Designing a minibinder against a DUF1232 domain-containing protein

A single tryptophan stands out in our target site, a surface made largely of small and aliphatic side chains, with a few charges among them. It belongs to a DUF1232 domain-containing protein from Alcaligenaceae.

Target sequence: MFSRNKSKVNNEASDTEYANSFKKIGSRLGKPLLEKGLTLYYALRSPKTPKWAKRVIYGALAYLFLPIDAIPDLLPGVGFTDDLSVVAGALVTIAAYITPEIKQKARDSMFKWFPKYKD

We begin with a three-helix minibinder of 71 residues.

Starting sequence: SLKDIQEEAIQFADNLADEGIDDFKERLKKVIKQREKLIKKAEKEADSEEARAFLKFLKKNLKDLKEELNQ

Predicted structure:
């Protein structure tokens, strides 16, 4: 039975897709937006994050990476008007689920992939 | 201003994560208290469609957080 490999491949494909997106455009995002986007990404991977919060994160990440004209339905009534504000609004919405561990993982990935942000 | 209130919410979320509070209910109570503060500020500044949308967001978020706390 290879269900472990099948599940791992599915997780790695989803994880690889977002990681590749951040690597592709991360230098264009700037440090504040990249760090916040990666924070959402690692919150998405946390088992403590409930399904409703994962929906919020998916909406913000889709907005960040897709050329779409409208704020996703998963971020209703936020009132934010640019990429940084949309990502930050998601972080505000799920603030109780963001931990120091999640923030550290985001910083580690940012510095690994974009050493110029280390200062 | 509306932007100042939004930035206050963002800064609070960032600071809360750094506090390293392990107890989820304690973190949740802190967020609830902050949202109540921001709602009061936003009500004084709810004079545009964007400001009213943000106020609705804060109120819905507060309701959801209180429901989570009671579980």
């Amino acid at each position: 039975m290879f269900s472990r490999n099948k599940s791992k491949v599915n997780n790695e494909a989803s994880d690889t897709e977002y990681a590749n997106s951040f690597k592709k455009i991360g230098s264009r995002l700037g440090k504040p937006l990249l760090e916040k986007g990666l924070t959402l990404y690692y919150a998405l991977r946390s088992p403590k994050t409930p399904k409703w919060a994962k929906r919020v994160i998916y909406g913000a990440l889709a907005y960040l990476f897709l050329p779409i004209d409208a704020i996703p339905d998963l971020l209703p009534g936020v009132g934010f008007t640019d990429d940084l504000s949309v990502v930050a609004g998601a972080l505000v919405t799920i603030a109780a689920y963001i931990t120091p561990e999640i923030k550290q993982k985001a910083r580690d990935s940012m510095f690994k992939w974009f050493p110029k942000y280390k200062d | 201003s509306l932007k100042d209130i939004q930035e206050e919410a963002i800064q609070f979320a960032d600071n809360l994560a750094d506090e390293g509070i392990d107890d989820f209910k304690e973190r949740l109570k802190k967020v609830i208290k902050q949202r109540e503060k921001l709602i009061k500020k936003a009500e004084k500044e709810a004079d545009s469609e964007e400001a009213r949308a943000f106020l609705k967001f804060l109120k819905k978020n507060l309701k959801d957080l209180k429901e989570e706390l009671n579980q």

Nobody has measured binding here: every structure and outcome comes from a computer prediction.

In the starting model, the binder's first helix lays Ala9 and Ile10 against target Val92 and Ala88, while its Asp14 and Asp18 form salt bridges with target Lys103. From the second helix, Arg27 and Arg35 hydrogen-bond to the target backbone. From the third, Phe54 and Phe57 add aromatic contacts. All mutations are in the binder, and each variant is compared with the best design so far, which we call the parent.

1. p.Arg27Trp + p.Arg35Phe is predicted to weaken binding. In the parent, these arginines bond to the backbone of target Ala96 and Val92, respectively. Rigid aromatic rings may be poor substitutes, but the variant cannot be placed reliably on the target, so we cannot inspect them. We keep the starting design.

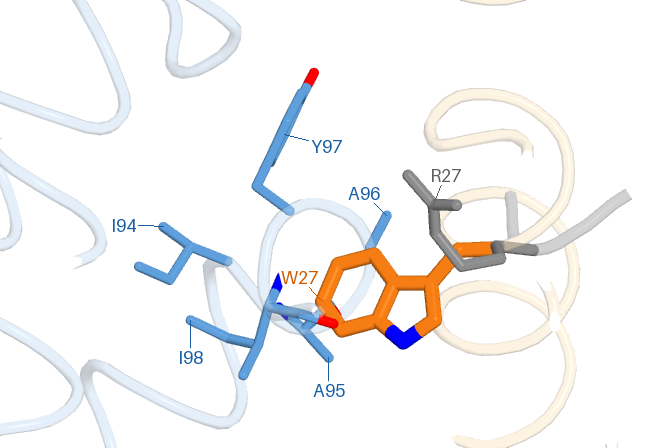
Here p.Arg27Trp is laid onto the parent's pose near target Ile94 to Ile98, with the old side chain gray, the new one orange and target residues blue. Each close-up shows one of several predicted models, with close polar atoms joined by dashes; only those that persist from model to model count as bonds in the text.

2. p.Leu16Val + p.Arg27Ile comes out behind in the prediction. Binder Leu16 only grazes target Ala95, whereas Arg27 makes a hydrogen bond that an isoleucine side chain cannot. That loss is a plausible cause, although the variant's placement is too uncertain to show new contacts.

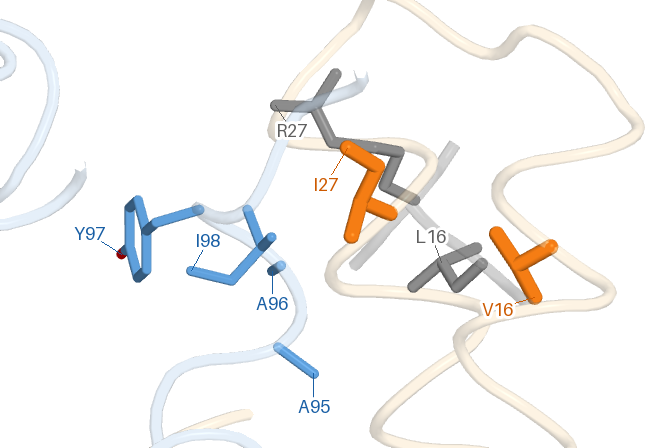
The mutations p.Leu16Val + p.Arg27Ile are overlaid on the parent's pose beside target Ala95 to Ile98.

3. p.Ala13Tyr + p.Asn61Val is computed to be unfavorable. The parent's Ala13 lies just within reach of target Leu91, Val92 and Ala95, and its Asn61 brushes target Thr93. No dependable complex emerges. Tyrosine may be too large for the alanine's space, but we cannot separate the two mutations.

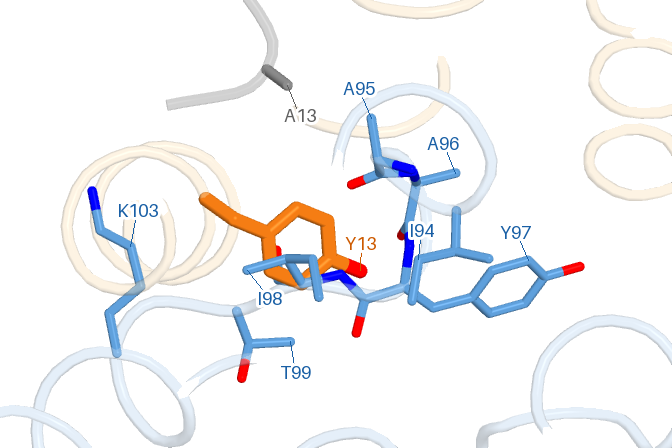
The mutation p.Ala13Tyr is superimposed on the parent's pose, with target Ile94 to Thr99 and Lys103.

4. The variant p.Arg27Glu + p.Glu50Lys is predicted to bind more weakly. Both charges reverse, and the model finds no clear binding arrangement. Glutamate cannot donate the arginine's hydrogen bond to target Ala96, which may matter more than disturbing binder Glu50's faint contacts with target Gly79 and Thr81.

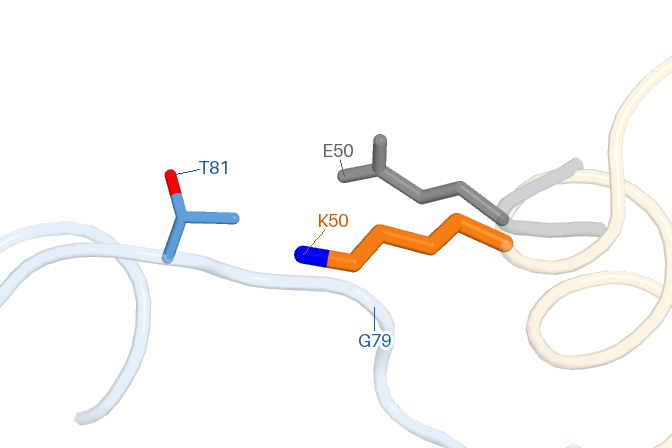
The mutation p.Glu50Lys is placed in the parent's pose next to target Gly79 and Thr81.

5. p.Glu50Thr + p.Asn61Gly comes out far ahead in the prediction and becomes the parent. The new threonine only skims target Thr81 and Ser85, and the glycine has no lasting contact. Elsewhere, binder Ala13, Arg35 and Phe57 gain packing against target Leu91, Thr93 and Val56, respectively, while Arg35 gives up its bond to the target's Val92 backbone. Perhaps the smaller side chains let the helices settle more closely.

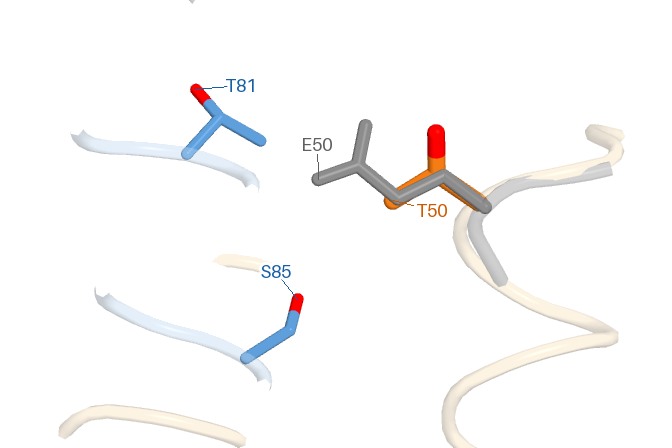
The mutation p.Glu50Thr is shown by target Thr81 and Ser85, with the old binder laid onto the new pose.

6. p.Gln6Pro + p.Lys66Glu is predicted to be very harmful. The parent's Gln6 now rests against target Leu84, Ser85 and Ala88 and hydrogen-bonds to that serine, while its Lys66 has no regular partner. Proline cannot make this bond and tends to distort helices, making it the likelier culprit, though the variant yields no trustworthy complex to check.

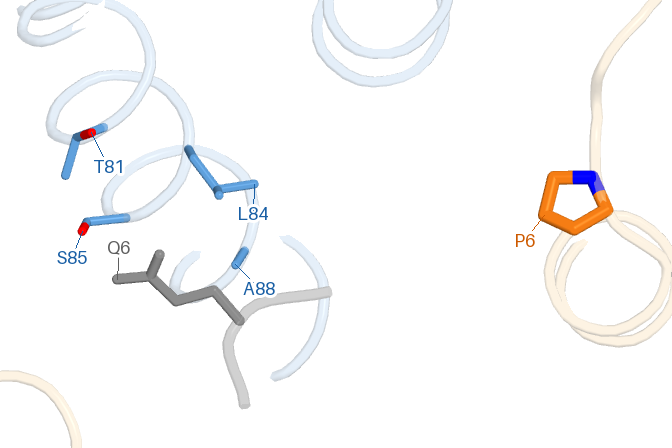
The mutation p.Gln6Pro is overlaid on the parent's pose near target Thr81, Leu84, Ser85 and Ala88.

7. p.Gln6Pro + p.Asp64Asn is predicted to weaken binding. Proline still meets target Leu84 and Ser85, but the hydrogen bond and the contact with target Ala88 are gone. Asparagine leans on target Trp52 just as aspartate does, so suspicion falls mainly on the proline.

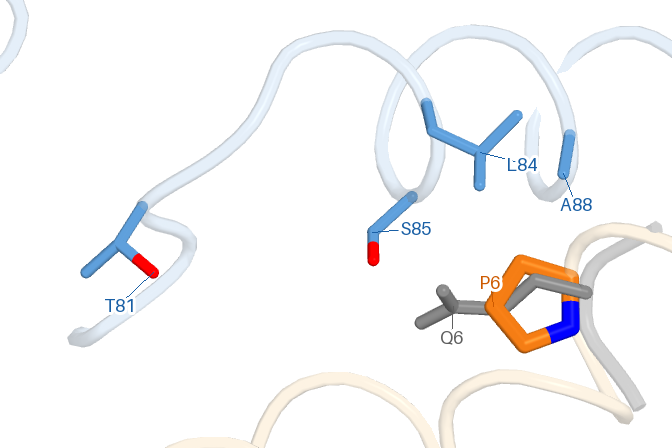
The mutation p.Gln6Pro faces target Thr81, Leu84, Ser85 and Ala88.

8. p.Phe24Met + p.Ala53Trp is computed to be favorable, and we carry both forward. Methionine keeps the phenylalanine's contact with target Tyr97 but loses the one with Ala96. At binder position 53, neither alanine nor tryptophan consistently reaches the target. These contacts do not explain the gain.

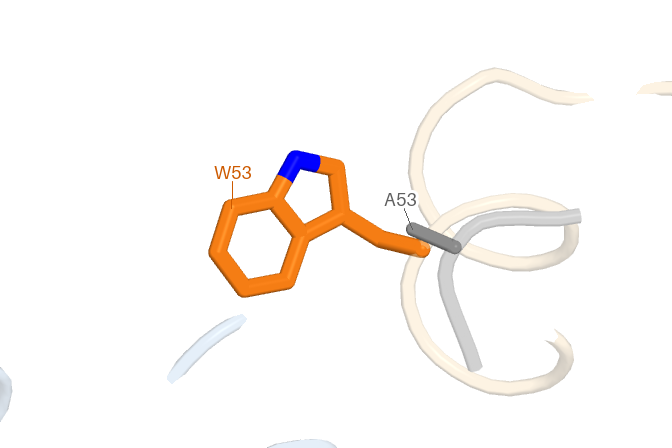
The mutation p.Ala53Trp appears with no target residue close enough to draw.

9. On this new parent, p.Gln6Pro + p.Asp64Asn comes out behind in the prediction. Binder position 64 again stays against target Trp52, while proline gives up target Ala88 and the bond to Ser85. Binder Ile10 also trades target Leu91 for Leu84, suggesting that the disturbance spreads along the first helix.

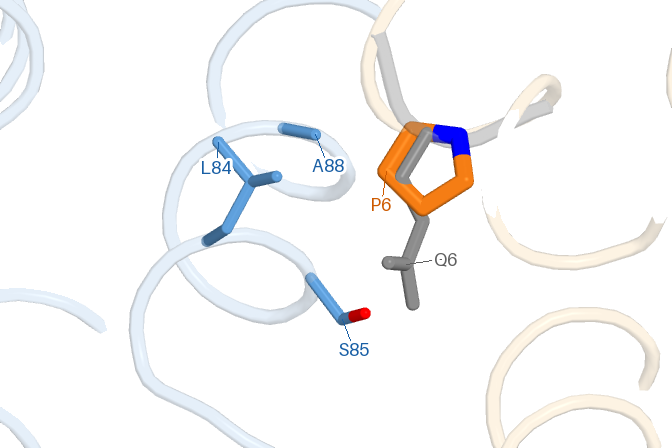
The mutation p.Gln6Pro is drawn with target Leu84, Ser85 and Ala88.

10. p.Lys3Phe + p.Val31Ala is predicted to be harmless but no improvement, so the parent stays. Phenylalanine makes fuller contact with target Leu84 than lysine does, while alanine loses the valine's hold on target Ala95 and Ala96. Binder Ala13 gains target Ala95, and binder Phe12 loses target Val92. The gains and losses may simply cancel.

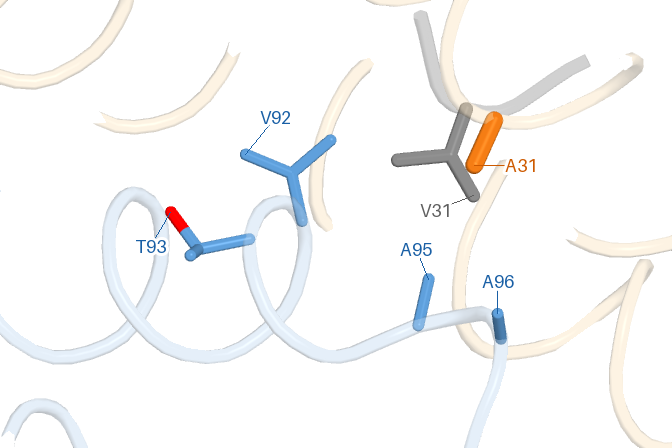
The mutation p.Val31Ala sits opposite target Val92, Thr93, Ala95 and Ala96.

11. The variant p.Gln6Pro + p.Glu49Pro is predicted to bind far more weakly. Of the glutamine's target partners, only Ser85 remains. The binder shifts, and its Ile10 loses target Leu91. Binder position 49 has no stable contact before or after, so any harm from that proline probably comes through the backbone.

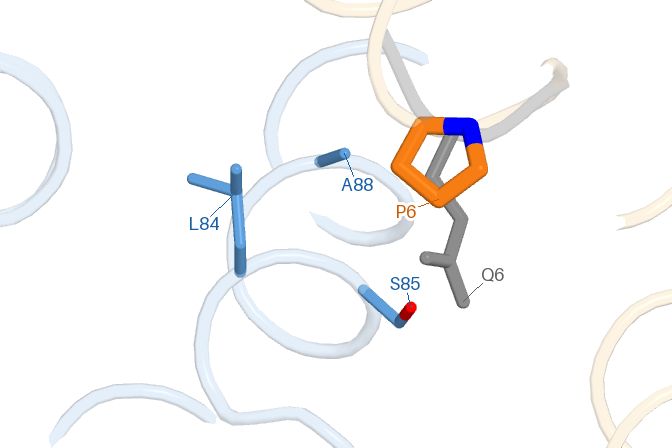
Target Leu84, Ser85 and Ala88 are shown alongside p.Gln6Pro.

12. p.Leu28Val + p.Glu68Arg is computed to be strongly unfavorable. The shorter valine scarcely reaches target Ala96, which leucine covers. Arginine lies against target Pro50 and Trp52 but lacks the glutamate's hydrogen bond to the tryptophan, whose ring NH needs an acceptor. Either loss could contribute.

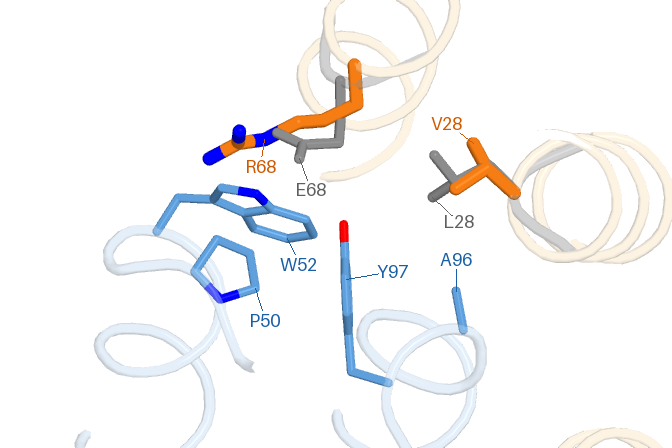
The mutations p.Leu28Val + p.Glu68Arg appear with target Pro50, Trp52, Ala96 and Tyr97.

13. p.Arg27Leu + p.Phe57Asp is predicted to weaken binding greatly, leaving the binder's position unresolved. Leucine cannot keep the arginine's bond to target Ala96. The parent's Phe57 covers target Val56, Gly89 and Ala90, and burying a charged aspartate on that nonpolar patch would probably be costly.

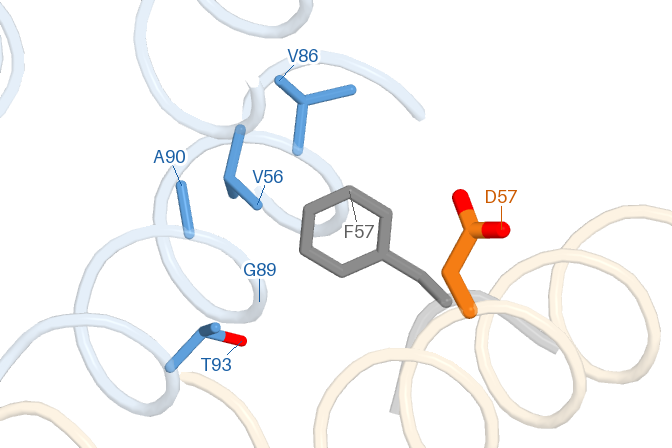
The mutation p.Phe57Asp is set in the parent's pose among target Val56, Val86, Gly89, Ala90 and Thr93.

14. p.Phe12His + p.Arg35Tyr comes out far behind in the prediction. The more polar histidine loses the phenylalanine's contact with target Val92. Tyrosine preserves the arginine's packing against target Val92 and Thr93, and even a hydrogen bond to the threonine, while binder Ala13 gains target Ala95. Histidine is a suspect, but variant 10 loses the same contact without a net penalty, so the contacts leave this large drop unexplained.

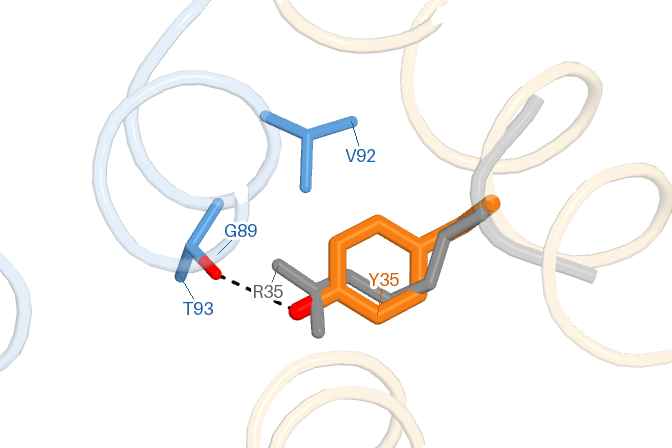
The mutation p.Arg35Tyr lies beside target Gly89, Val92 and Thr93.

15. p.Gln6Met + p.Arg35Val is predicted to strengthen binding, and this variant becomes the parent. Methionine keeps the contacts with target Leu84, Ser85 and Ala88, without the hydrogen bond. Valine keeps target Val92 but leaves Thr93, and binder Glu68 adds packing against target Trp52. Nonpolar side chains seem to suit this stretch even at the cost of hydrogen bonds, though neither mutation can take sole credit.

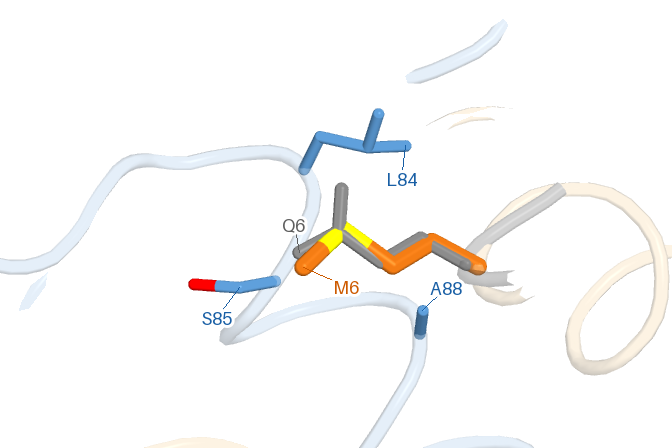
The mutation p.Gln6Met is seen against target Leu84, Ser85 and Ala88.

16. p.Lys3Arg + p.Thr50Glu comes out about level in the prediction, and we keep the parent. Arginine firms up the lysine's glancing contact with target Leu84. Where threonine only brushes target Phe80, Thr81, Asp82 and Ser85, glutamate presses against the serine but brings its negative charge near the aspartate. Repulsion may offset the added packing.

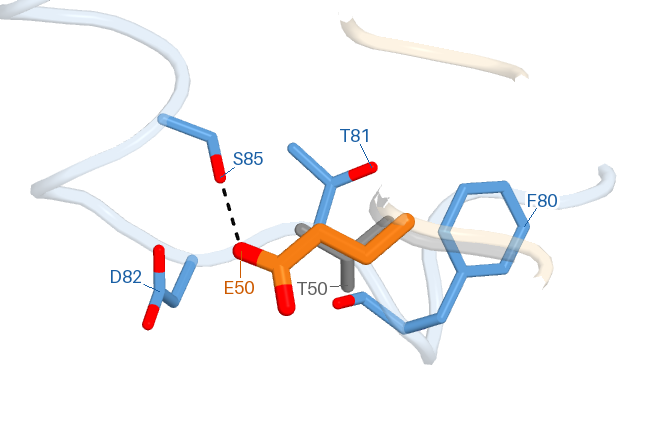
The mutation p.Thr50Glu is shown near target Phe80, Thr81, Asp82 and Ser85.

The best design overall is variant 15, which comes out far ahead of the start in the prediction. It carries p.Gln6Met + p.Phe24Met + p.Arg35Val + p.Glu50Thr + p.Ala53Trp + p.Asn61Gly.

Final sequence: SLKDIMEEAIQFADNLADEGIDDMKERLKKVIKQVEKLIKKAEKEADSETARWFLKFLKKGLKDLKEELNQ

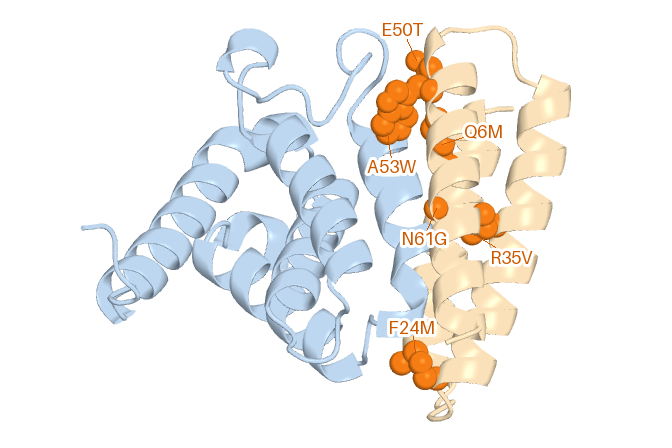
The whole final complex shows the target in pale blue and the binder in pale orange, with side chains that differ from the start as orange spheres.

So what does this target want? The predictions favor nonpolar cover along target Leu84 to Tyr97. The binder supplies it with Met6, Ala9, Ile10, Phe12, Ala13 and Leu16 on its first helix, and Met24, Leu28, Val31, Val35 and Leu38 on its second. Its third helix adds the rings of Phe54, Phe57 and Trp53, the last reaching target Thr81, Ser85 and Val86 in the final model. Small, uncharged residues at binder positions 50 and 61 are favored as a pair.

Around that core, the predictions favor keeping specific polar partners: binder Asp14 for target Lys36 and Lys103, binder Asp18 for that same Lys103, binder Arg27 for the target backbone at Ala96 and Ile98, and binder Glu68 for target Trp52. Because mutations come in pairs, the cautions are inferences. In the binder, the predictions argue against proline at position 6, a bulky ring at 13, replacing Arg27 or putting a negative charge at 57, and against the pairs p.Leu28Val + p.Glu68Arg and p.Phe12His + p.Arg35Tyr.